# Nanobody mutations at the surface of an Sm-like protein

The nanobody covered a largely hydrophobic surface formed by the target's N-terminal helix, a nearby β-strand and its leucine-rich C-terminal tail. The target was the probable U6 snRNA-associated Sm-like protein of Encephalitozoon cuniculi.

Target sequence: MLDPFCFLKMYLKERVEVKTKSGEAYTGTLEGFDEHINLMLTCSSVEGSEDKVLFLRGENILFVGPRLLL

Starting nanobody: EVQLVESGGGVVQPGGSLRLSCAASGFSISIANLYWYRQAAGIERELIASISNGGSTSYVDSVKGRFTISRDNSENTMYLQMNSLRAEDTGLYYCTAILKVPIGPDYSMNFGYWGQGTLVTVSS

Predicted structure:
């Protein structure tokens, strides 16, 4: 049986692409997730500036993984 | 734990052939779409070949007729047969898998994975 939390744990602190069911794509470092598979990502836009924080609801997520350019 | 391990890379002369393997563990490749990418120095990784869980294949123009992707579900391994190799084929070759994992009764999430790469050098 495939456990989604086992897959998500492999990506903690890794740079990922998250694609939503609405067709949007976000790229950032996976900082955390909860029991509902809501994700927290951070993106650096400029050297020395604050990271941007993204909160993504699990029900809207289609794909998590490395950028595959597909 | 999911792992993809590429092998079969090496040094070959132009016009030569190599066969790359991608051995999977932690999941059955029968449920996955599988891909080969390559990365030349200073260039972003590019998709070069794909094979669906149903066996449909696709190739980029630069490798059509020279490369053949295949899968052997009983060995849990994907292959890339590379013929008529050219200097521009030099690079790191990565295998990739996308797995669809049920999260709830009517909800699934797709997870992608890379292997670590195997080096192919085409030189005289």
């Amino acid at each position: 049986m495939l456990d989604p939390f086992c897959f998500l744990k492999m990506y903690l602190k890794e740079r990922v692409e998250v694609k939503t069911k609405s067709g949007e794509a976000y790229t950032g470092t996976l900082e955390g997730f909860d029991e509902h598979i809501n994700l927290m990502l951070t993106c650096s836009s400029v050297e020395g500036s604050e990271d941007k924080v993204l909160f993504l609801r699990g029900e809207n997520i289609l794909f998590v993984g490395p950028r595959l350019l597909l | 734990e999911v792992q993809l391990v590429e092998s079969g890379g090496g040094v070959v002369q132009p016009g030569g052939s190599l066969r790359l393997s991608c051995a999977a563990s932690g999941f059955s490749i029968s449920i996955a779409n599988l891909y080969w990418y390559r990365q030349a120095a200073g260039i972003e990784r590019e998709l070069i070949a794909s094979i669906s869980n149903g066996g449909s294949t696709s190739y980029v123009d630069s490798v059509k007729g020279r490369f053949t992707i295949s899968r052997d579900n009983s060995e849990n391994t994907m292959y890339l047969q590379m013929n008529s190799l050219r200097a521009e084929d030099t690079g790191l070759y990565y295998c990739t898998a996308i797995l669809k994992v049920p999260i709830g009764p009517d909800y699934s999430m797709n997870f992608g994975y890379w292997g670590q790469g195997t080096l192919v050098t085409v030189s005289s």

The nanobody's third complementarity-determining loop, CDR3, supplied most of the starting interface, with additions from CDR1 and the framework. All structures and outcomes here were predicted, with no affinity measurements behind them.

Each variant was built on and compared with the best design so far, called the baseline. Numbering is sequential along each chain rather than by an antibody scheme, and residues belong to the nanobody unless marked as the target's.

## 1. Y107R+N110E

These CDR3 mutations were predicted to improve binding and became the baseline. Tyr107 had only grazed the target, whereas Arg107, a long hydrogen-bond donor, reached the backbone of target Gly58. Glu110 lost asparagine's side-chain hydrogen bond to target Leu62 but kept the backbone pairing with target Leu62 and Val64. This variant alone could not separate the two contributions.

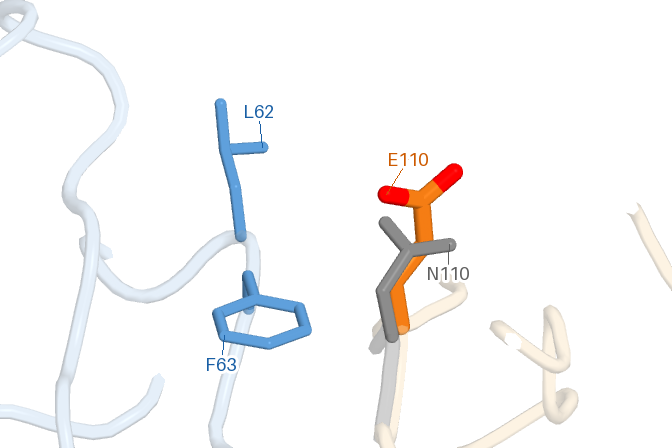
N110E, with the old side chain in gray, the new in orange, and target Leu62 and Phe63 in blue. In every panel, a dashed line is a polar contact in that particular model; the text goes by what most predictions agree on, which may be fewer bonds.

## 2. D106S+E110Y

This CDR3 pair was predicted to be harmless, and the baseline stayed. Neither aspartate nor serine at 106 touched the target steadily. The ring of Tyr110 added packing against target Leu62, perhaps offset by losses elsewhere, including the Arg107 hydrogen bond.

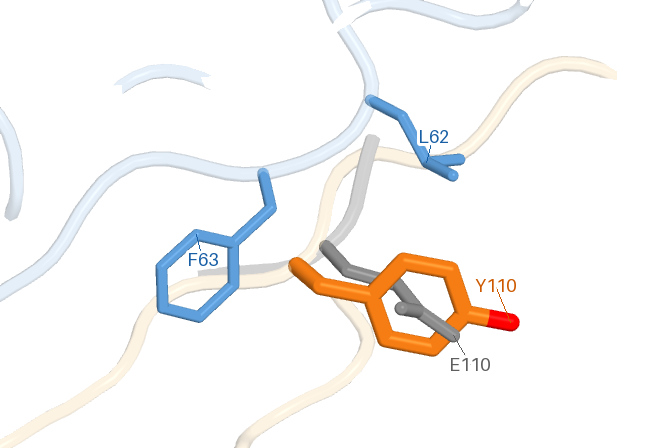
E110Y beside target Leu62 and Phe63.

## 3. Y113F

Removing this CDR3 hydroxyl was predicted to improve binding greatly, and the mutation was kept. Tyr113 had rested on target Met10, while Phe113 reached target Phe7 as well. A wholly nonpolar side chain probably suited this greasy helix face better, since a hydroxyl is costly to bury without a partner.

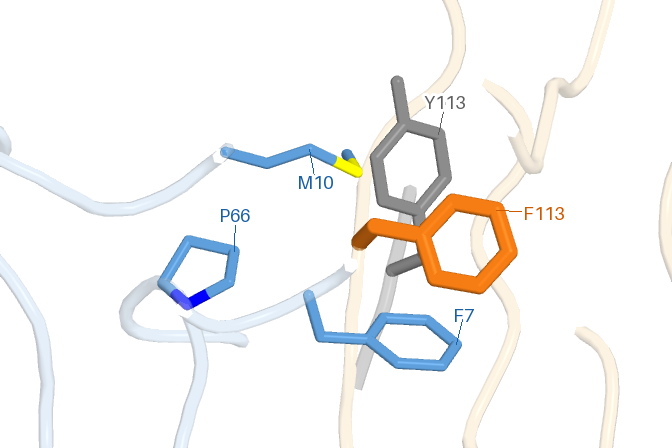
Y113F with target Phe7, Met10 and Pro66.

## 4. S28T

In CDR1, S28T was predicted to be helpful and joined the baseline. Neither residue made a lasting target contact. Nearby Ile31 gained packing on target Leu2, while Val101 lost target Pro4. Threonine's extra methyl may have influenced the loop's shape, but the contacts offered no direct explanation.

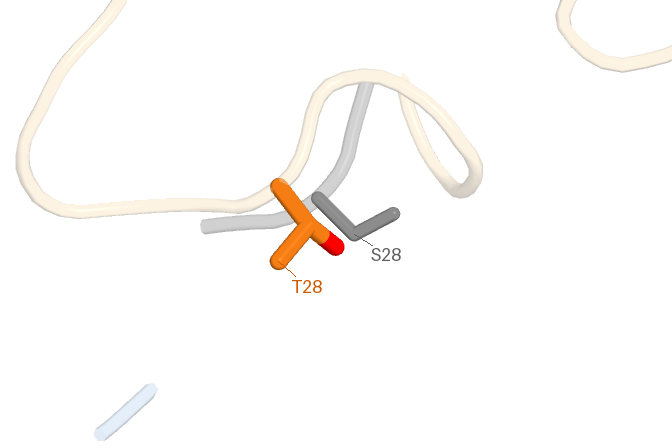
S28T, with no target residue near enough to draw.

## 5. Y35M

The CDR1 mutation Y35M was predicted, with some doubt, to impair binding and was dropped. Tyr35 had lain against Leu70 in the target's tail. Met35 found no steady partner, and Leu47 lost the same leucine. A broad ring may have supported the tail better than a flexible chain.

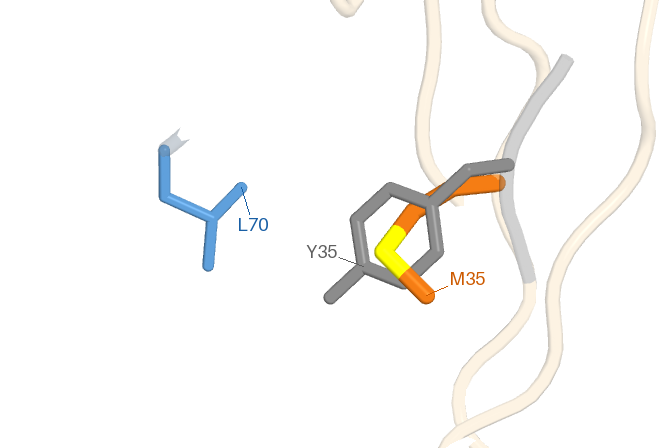
Y35M next to target Leu70.

## 6. I103V

Shortening this CDR3 side chain was predicted to be slightly harmful, so isoleucine stayed. Valine still touched target Pro4 and Ile37, but with one carbon fewer it may have filled the space less snugly. The Arg107 hydrogen bond also disappeared.

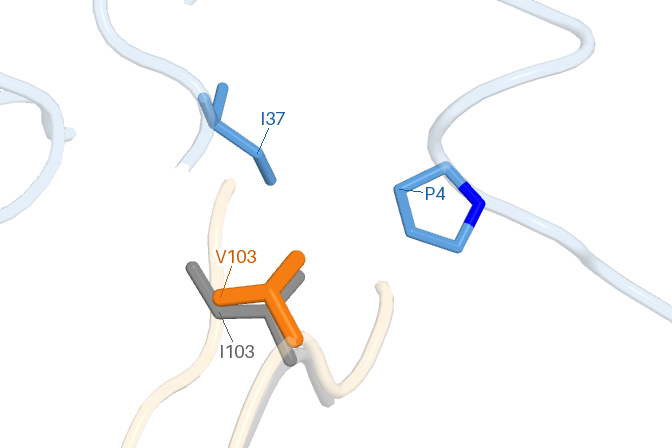
I103V with target Pro4 and Ile37.

## 7. P105D+E110Y

Together, these CDR3 mutations were predicted to destabilize the complex and were discarded. Position 105 had no stable target contact before or after. Tyr110 again added packing on target Leu62, while Val101 lost target Phe7. Removing proline could have loosened the loop, but either mutation might have been responsible.

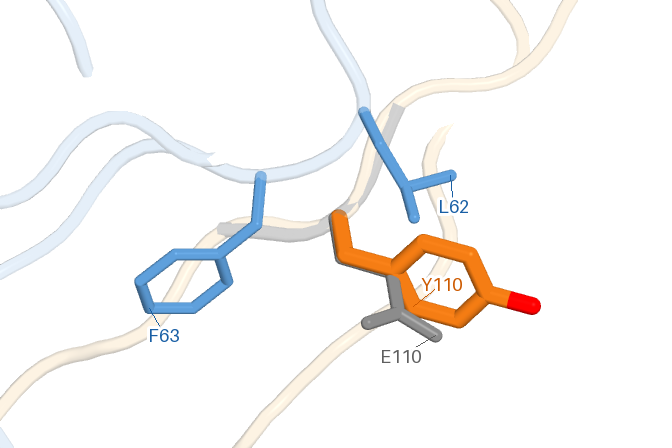
E110Y near target Leu62 and Phe63.

## 8. E110Y+F113Y

This combination was predicted to impair binding severely and was rejected. In the baseline, Phe113 now touched target Phe7, Met10 and Tyr11; tyrosine retained only the methionine contact. That fitted the idea of an unwelcome hydroxyl against the helix, although Tyr110 may have shared the blame.

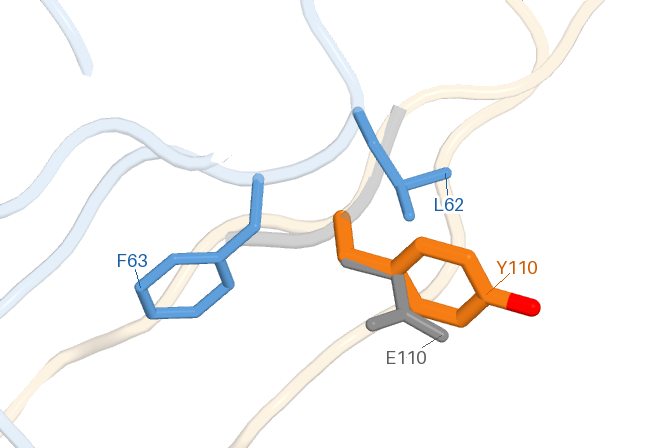
E110Y alongside target Leu62 and Phe63.

## 9. G26M+G112Y

Replacing these glycines in CDR1 and CDR3 was predicted to be very harmful, and both were retained. The variant could not be placed reliably on the target. Gly26 had merely brushed target Met1, but Gly112 had hydrogen-bonded through its backbone to target Tyr11 and Val64. A bulky ring plausibly obstructed that close approach, though its effect was not isolated.

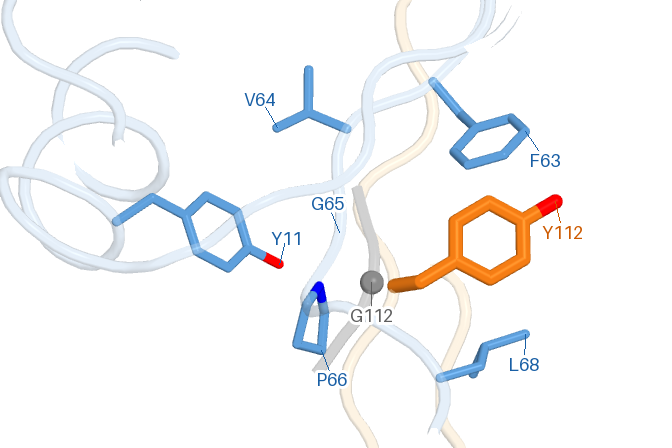
G112Y among target Tyr11, Phe63, Val64, Gly65, Pro66 and Leu68.

## 10. E110N

Restoring the original asparagine was predicted to impair binding, so glutamate remained. Asn110 recovered its extra hydrogen bond to the backbone of target Leu62, while farther away Val101 and Phe113 each lost a helix contact. The local contacts did not explain the preference for glutamate, and an added hydrogen bond evidently guaranteed no gain.

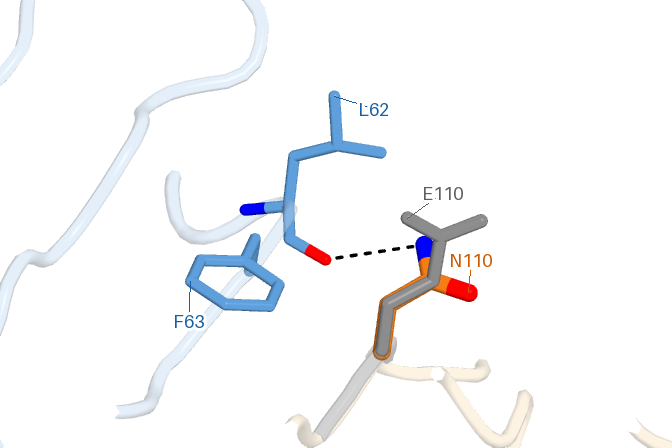
E110N with target Leu62 and Phe63.

## 11. G104S+M109I

These CDR3 mutations were predicted to leave binding about unchanged and were not adopted. Ser104, like glycine, made no persistent target contact. Ile109 took over methionine's packing on target Ile37 and Ile61, consistent with one hydrophobic side chain standing in for another in this pairing.

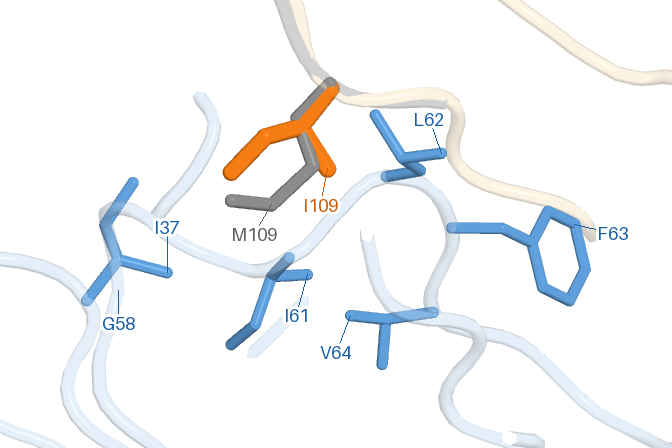
M109I amid target Ile37, Gly58 and Ile61 through Val64.

## 12. F111W+G112V

Enlarging these CDR3 neighbours was predicted to destabilize the complex greatly, and the baseline held. No trustworthy bound arrangement emerged. Phe111 had nestled among target Pro4, Phe7, Leu8, Tyr11 and Val64. Tryptophan may have overfilled that pocket, valine may have disrupted the adjacent backbone pairing, or both.

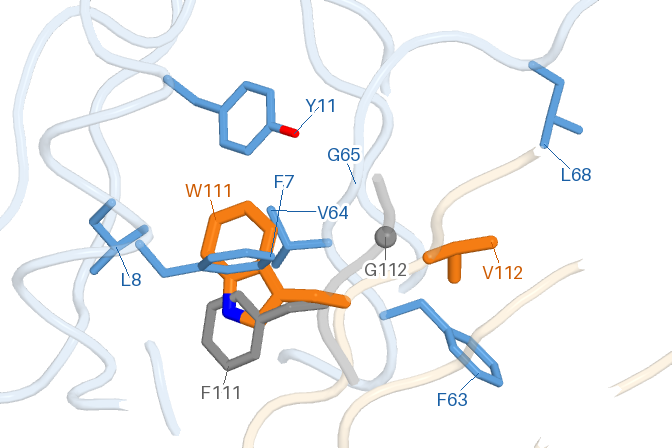
F111W+G112V with target Phe7, Leu8, Tyr11, Phe63, Val64, Gly65 and Leu68.

## 13. E110Y

On its own, E110Y was predicted to be harmful and was set aside. Tyrosine preserved the backbone pairing and added packing on target Leu62, but Arg107 lost its hydrogen bond and Phe113 left target Met10. The ring may have shifted the rest of CDR3. Its earlier neutral showing could have reflected D106S or the different baseline.

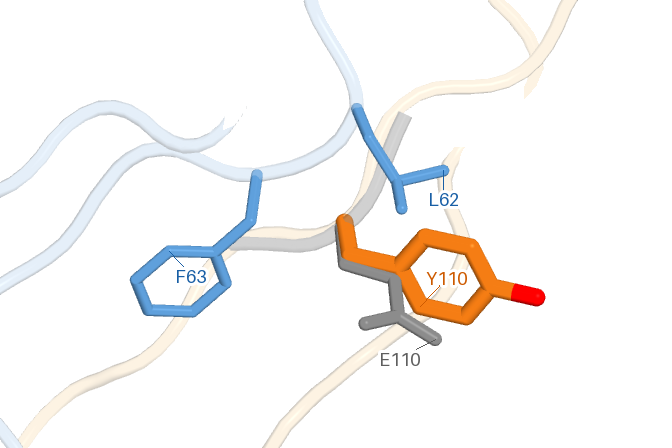
E110Y shown with target Leu62 and Phe63.

## 14. F111I

Isoleucine at 111 was predicted to impair binding and was not kept. Of the pocket between the target's helix and strand, it reached only Phe7, and Met109 slipped off target Ile37 and Ile61. Hydrophobicity alone seemed insufficient without the reach of a flat ring.

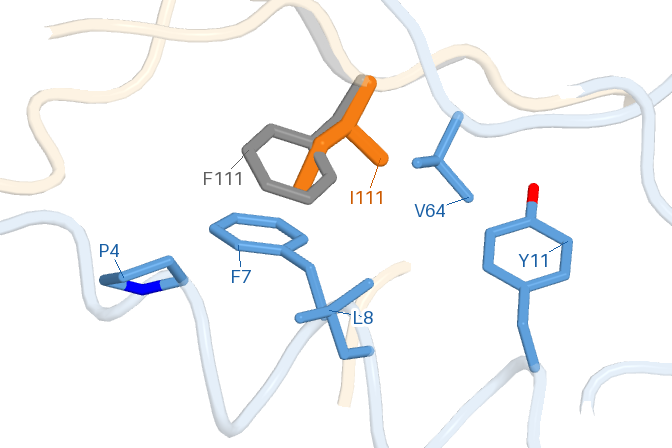
F111I among target Pro4, Phe7, Leu8, Tyr11 and Val64.

## 15. F113V

F113V was predicted to be harmless but did not displace the baseline. Valine kept target Phe7 and gave up target Met10 and Tyr11, while new contacts elsewhere, including an Arg45 hydrogen bond to the backbone of target Arg67, may have compensated. Nonpolar character apparently mattered more here than aromaticity.

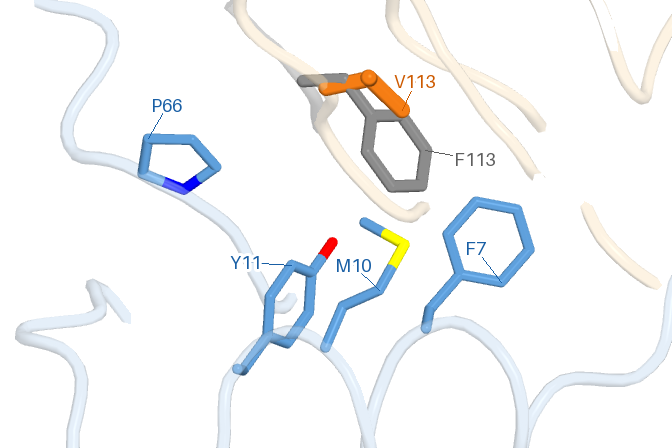
F113V with target Phe7, Met10, Tyr11 and Pro66.

## 16. R107Y+F111L

This pair was predicted to impair binding sharply and was discarded. Tyr107 exchanged the hydrogen bond to target Gly58 for packing on target Glu59. Leu111 touched target Leu2, Pro4 and Phe7 but lost target Leu8, Tyr11 and Val64, so it no longer bridged helix and strand. Both changes could have contributed.

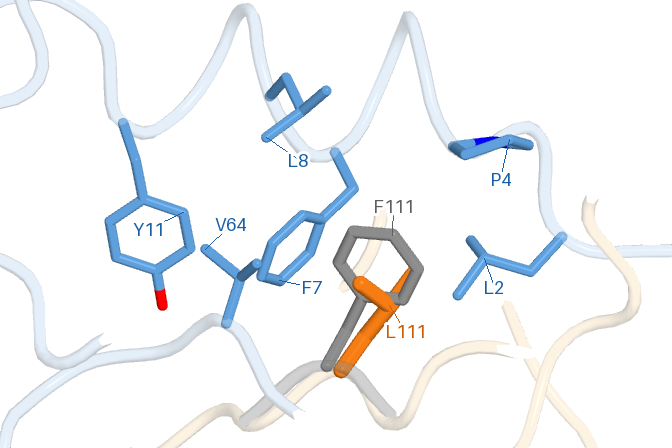
F111L with target Leu2, Pro4, Phe7, Leu8, Tyr11 and Val64.

## 17. M109I

Without G104S, M109I was predicted to destabilize the complex, and methionine stayed. Packing on target Ile37 and Ile61 persisted, while framework Trp114 lost its hydrogen bond to the backbone of target Arg67. Ser104 may earlier have offset a cost of the branched side chain, but the local contacts did not show how.

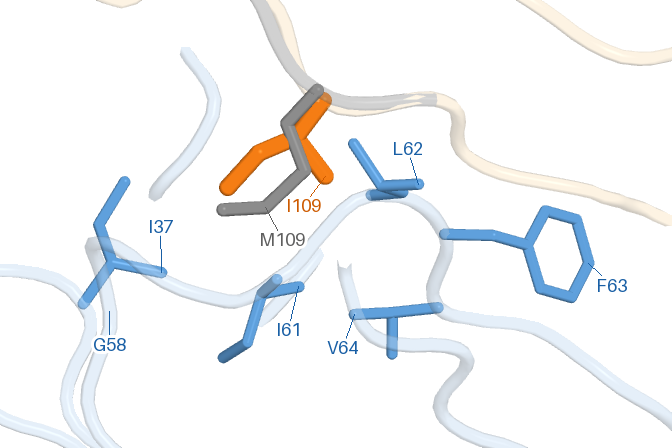
M109I beside target Ile37, Gly58 and Ile61 through Val64.

## 18. F111M

Methionine at 111 was predicted to be very harmful and was rejected. It held only target Phe7 and Leu8, and framework Val2 also lost its contacts with the helix. Like isoleucine and leucine, it apparently could not span the space that phenylalanine filled.

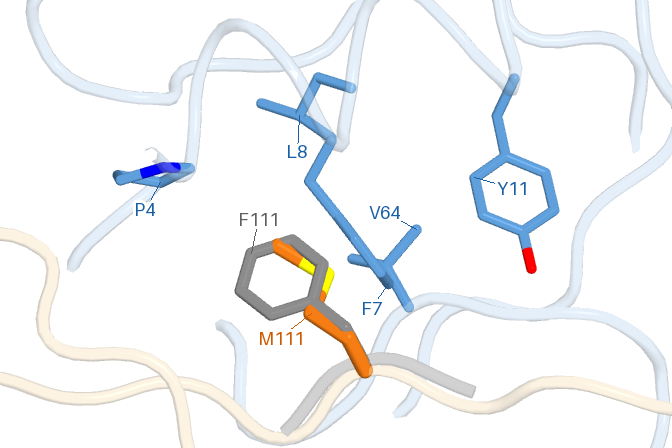
F111M amid target Pro4, Phe7, Leu8, Tyr11 and Val64.

## What the target wanted from a binder

The best design carried S28T+Y107R+N110E+Y113F and was predicted to bind far better than the start, with a confidently modelled interface.

Final nanobody: EVQLVESGGGVVQPGGSLRLSCAASGFTISIANLYWYRQAAGIERELIASISNGGSTSYVDSVKGRFTISRDNSENTMYLQMNSLRAEDTGLYYCTAILKVPIGPDRSMEFGFWGQGTLVTVSS

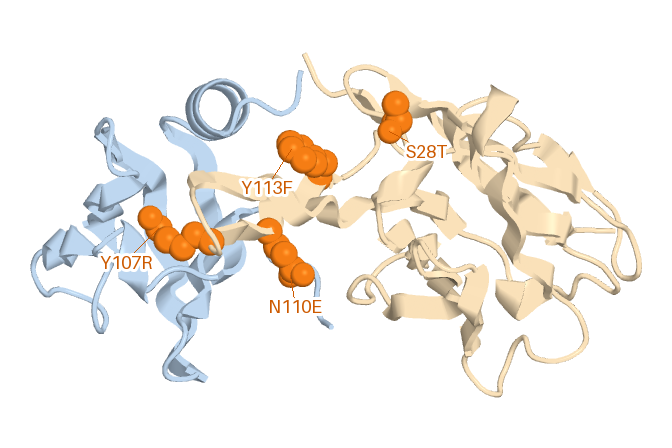
The final complex, with the target pale blue, the nanobody pale orange and its mutated side chains as orange spheres.

The predictions favored a CDR3 that paired its backbone with the target's strand through Glu110 and Gly112 while setting Phe111 between strand and helix. Around this core, they favored a nonpolar residue at 113, either phenylalanine or valine, and the hydrophobic side chains of Met109 and Ile103. Arg107 supplied a hydrogen bond but was never tested alone, and Thr28 helped without steady contact. Tyr37, Trp114 and probably Tyr35 suited the target's tail by offering it aromatic surfaces.

The predictions argued against aliphatic replacements at 111, tyrosine at 113, and lone changes to asparagine or tyrosine at 110 or isoleucine at 109. Bulk at 112 also looked best avoided, although that evidence came only from paired mutations.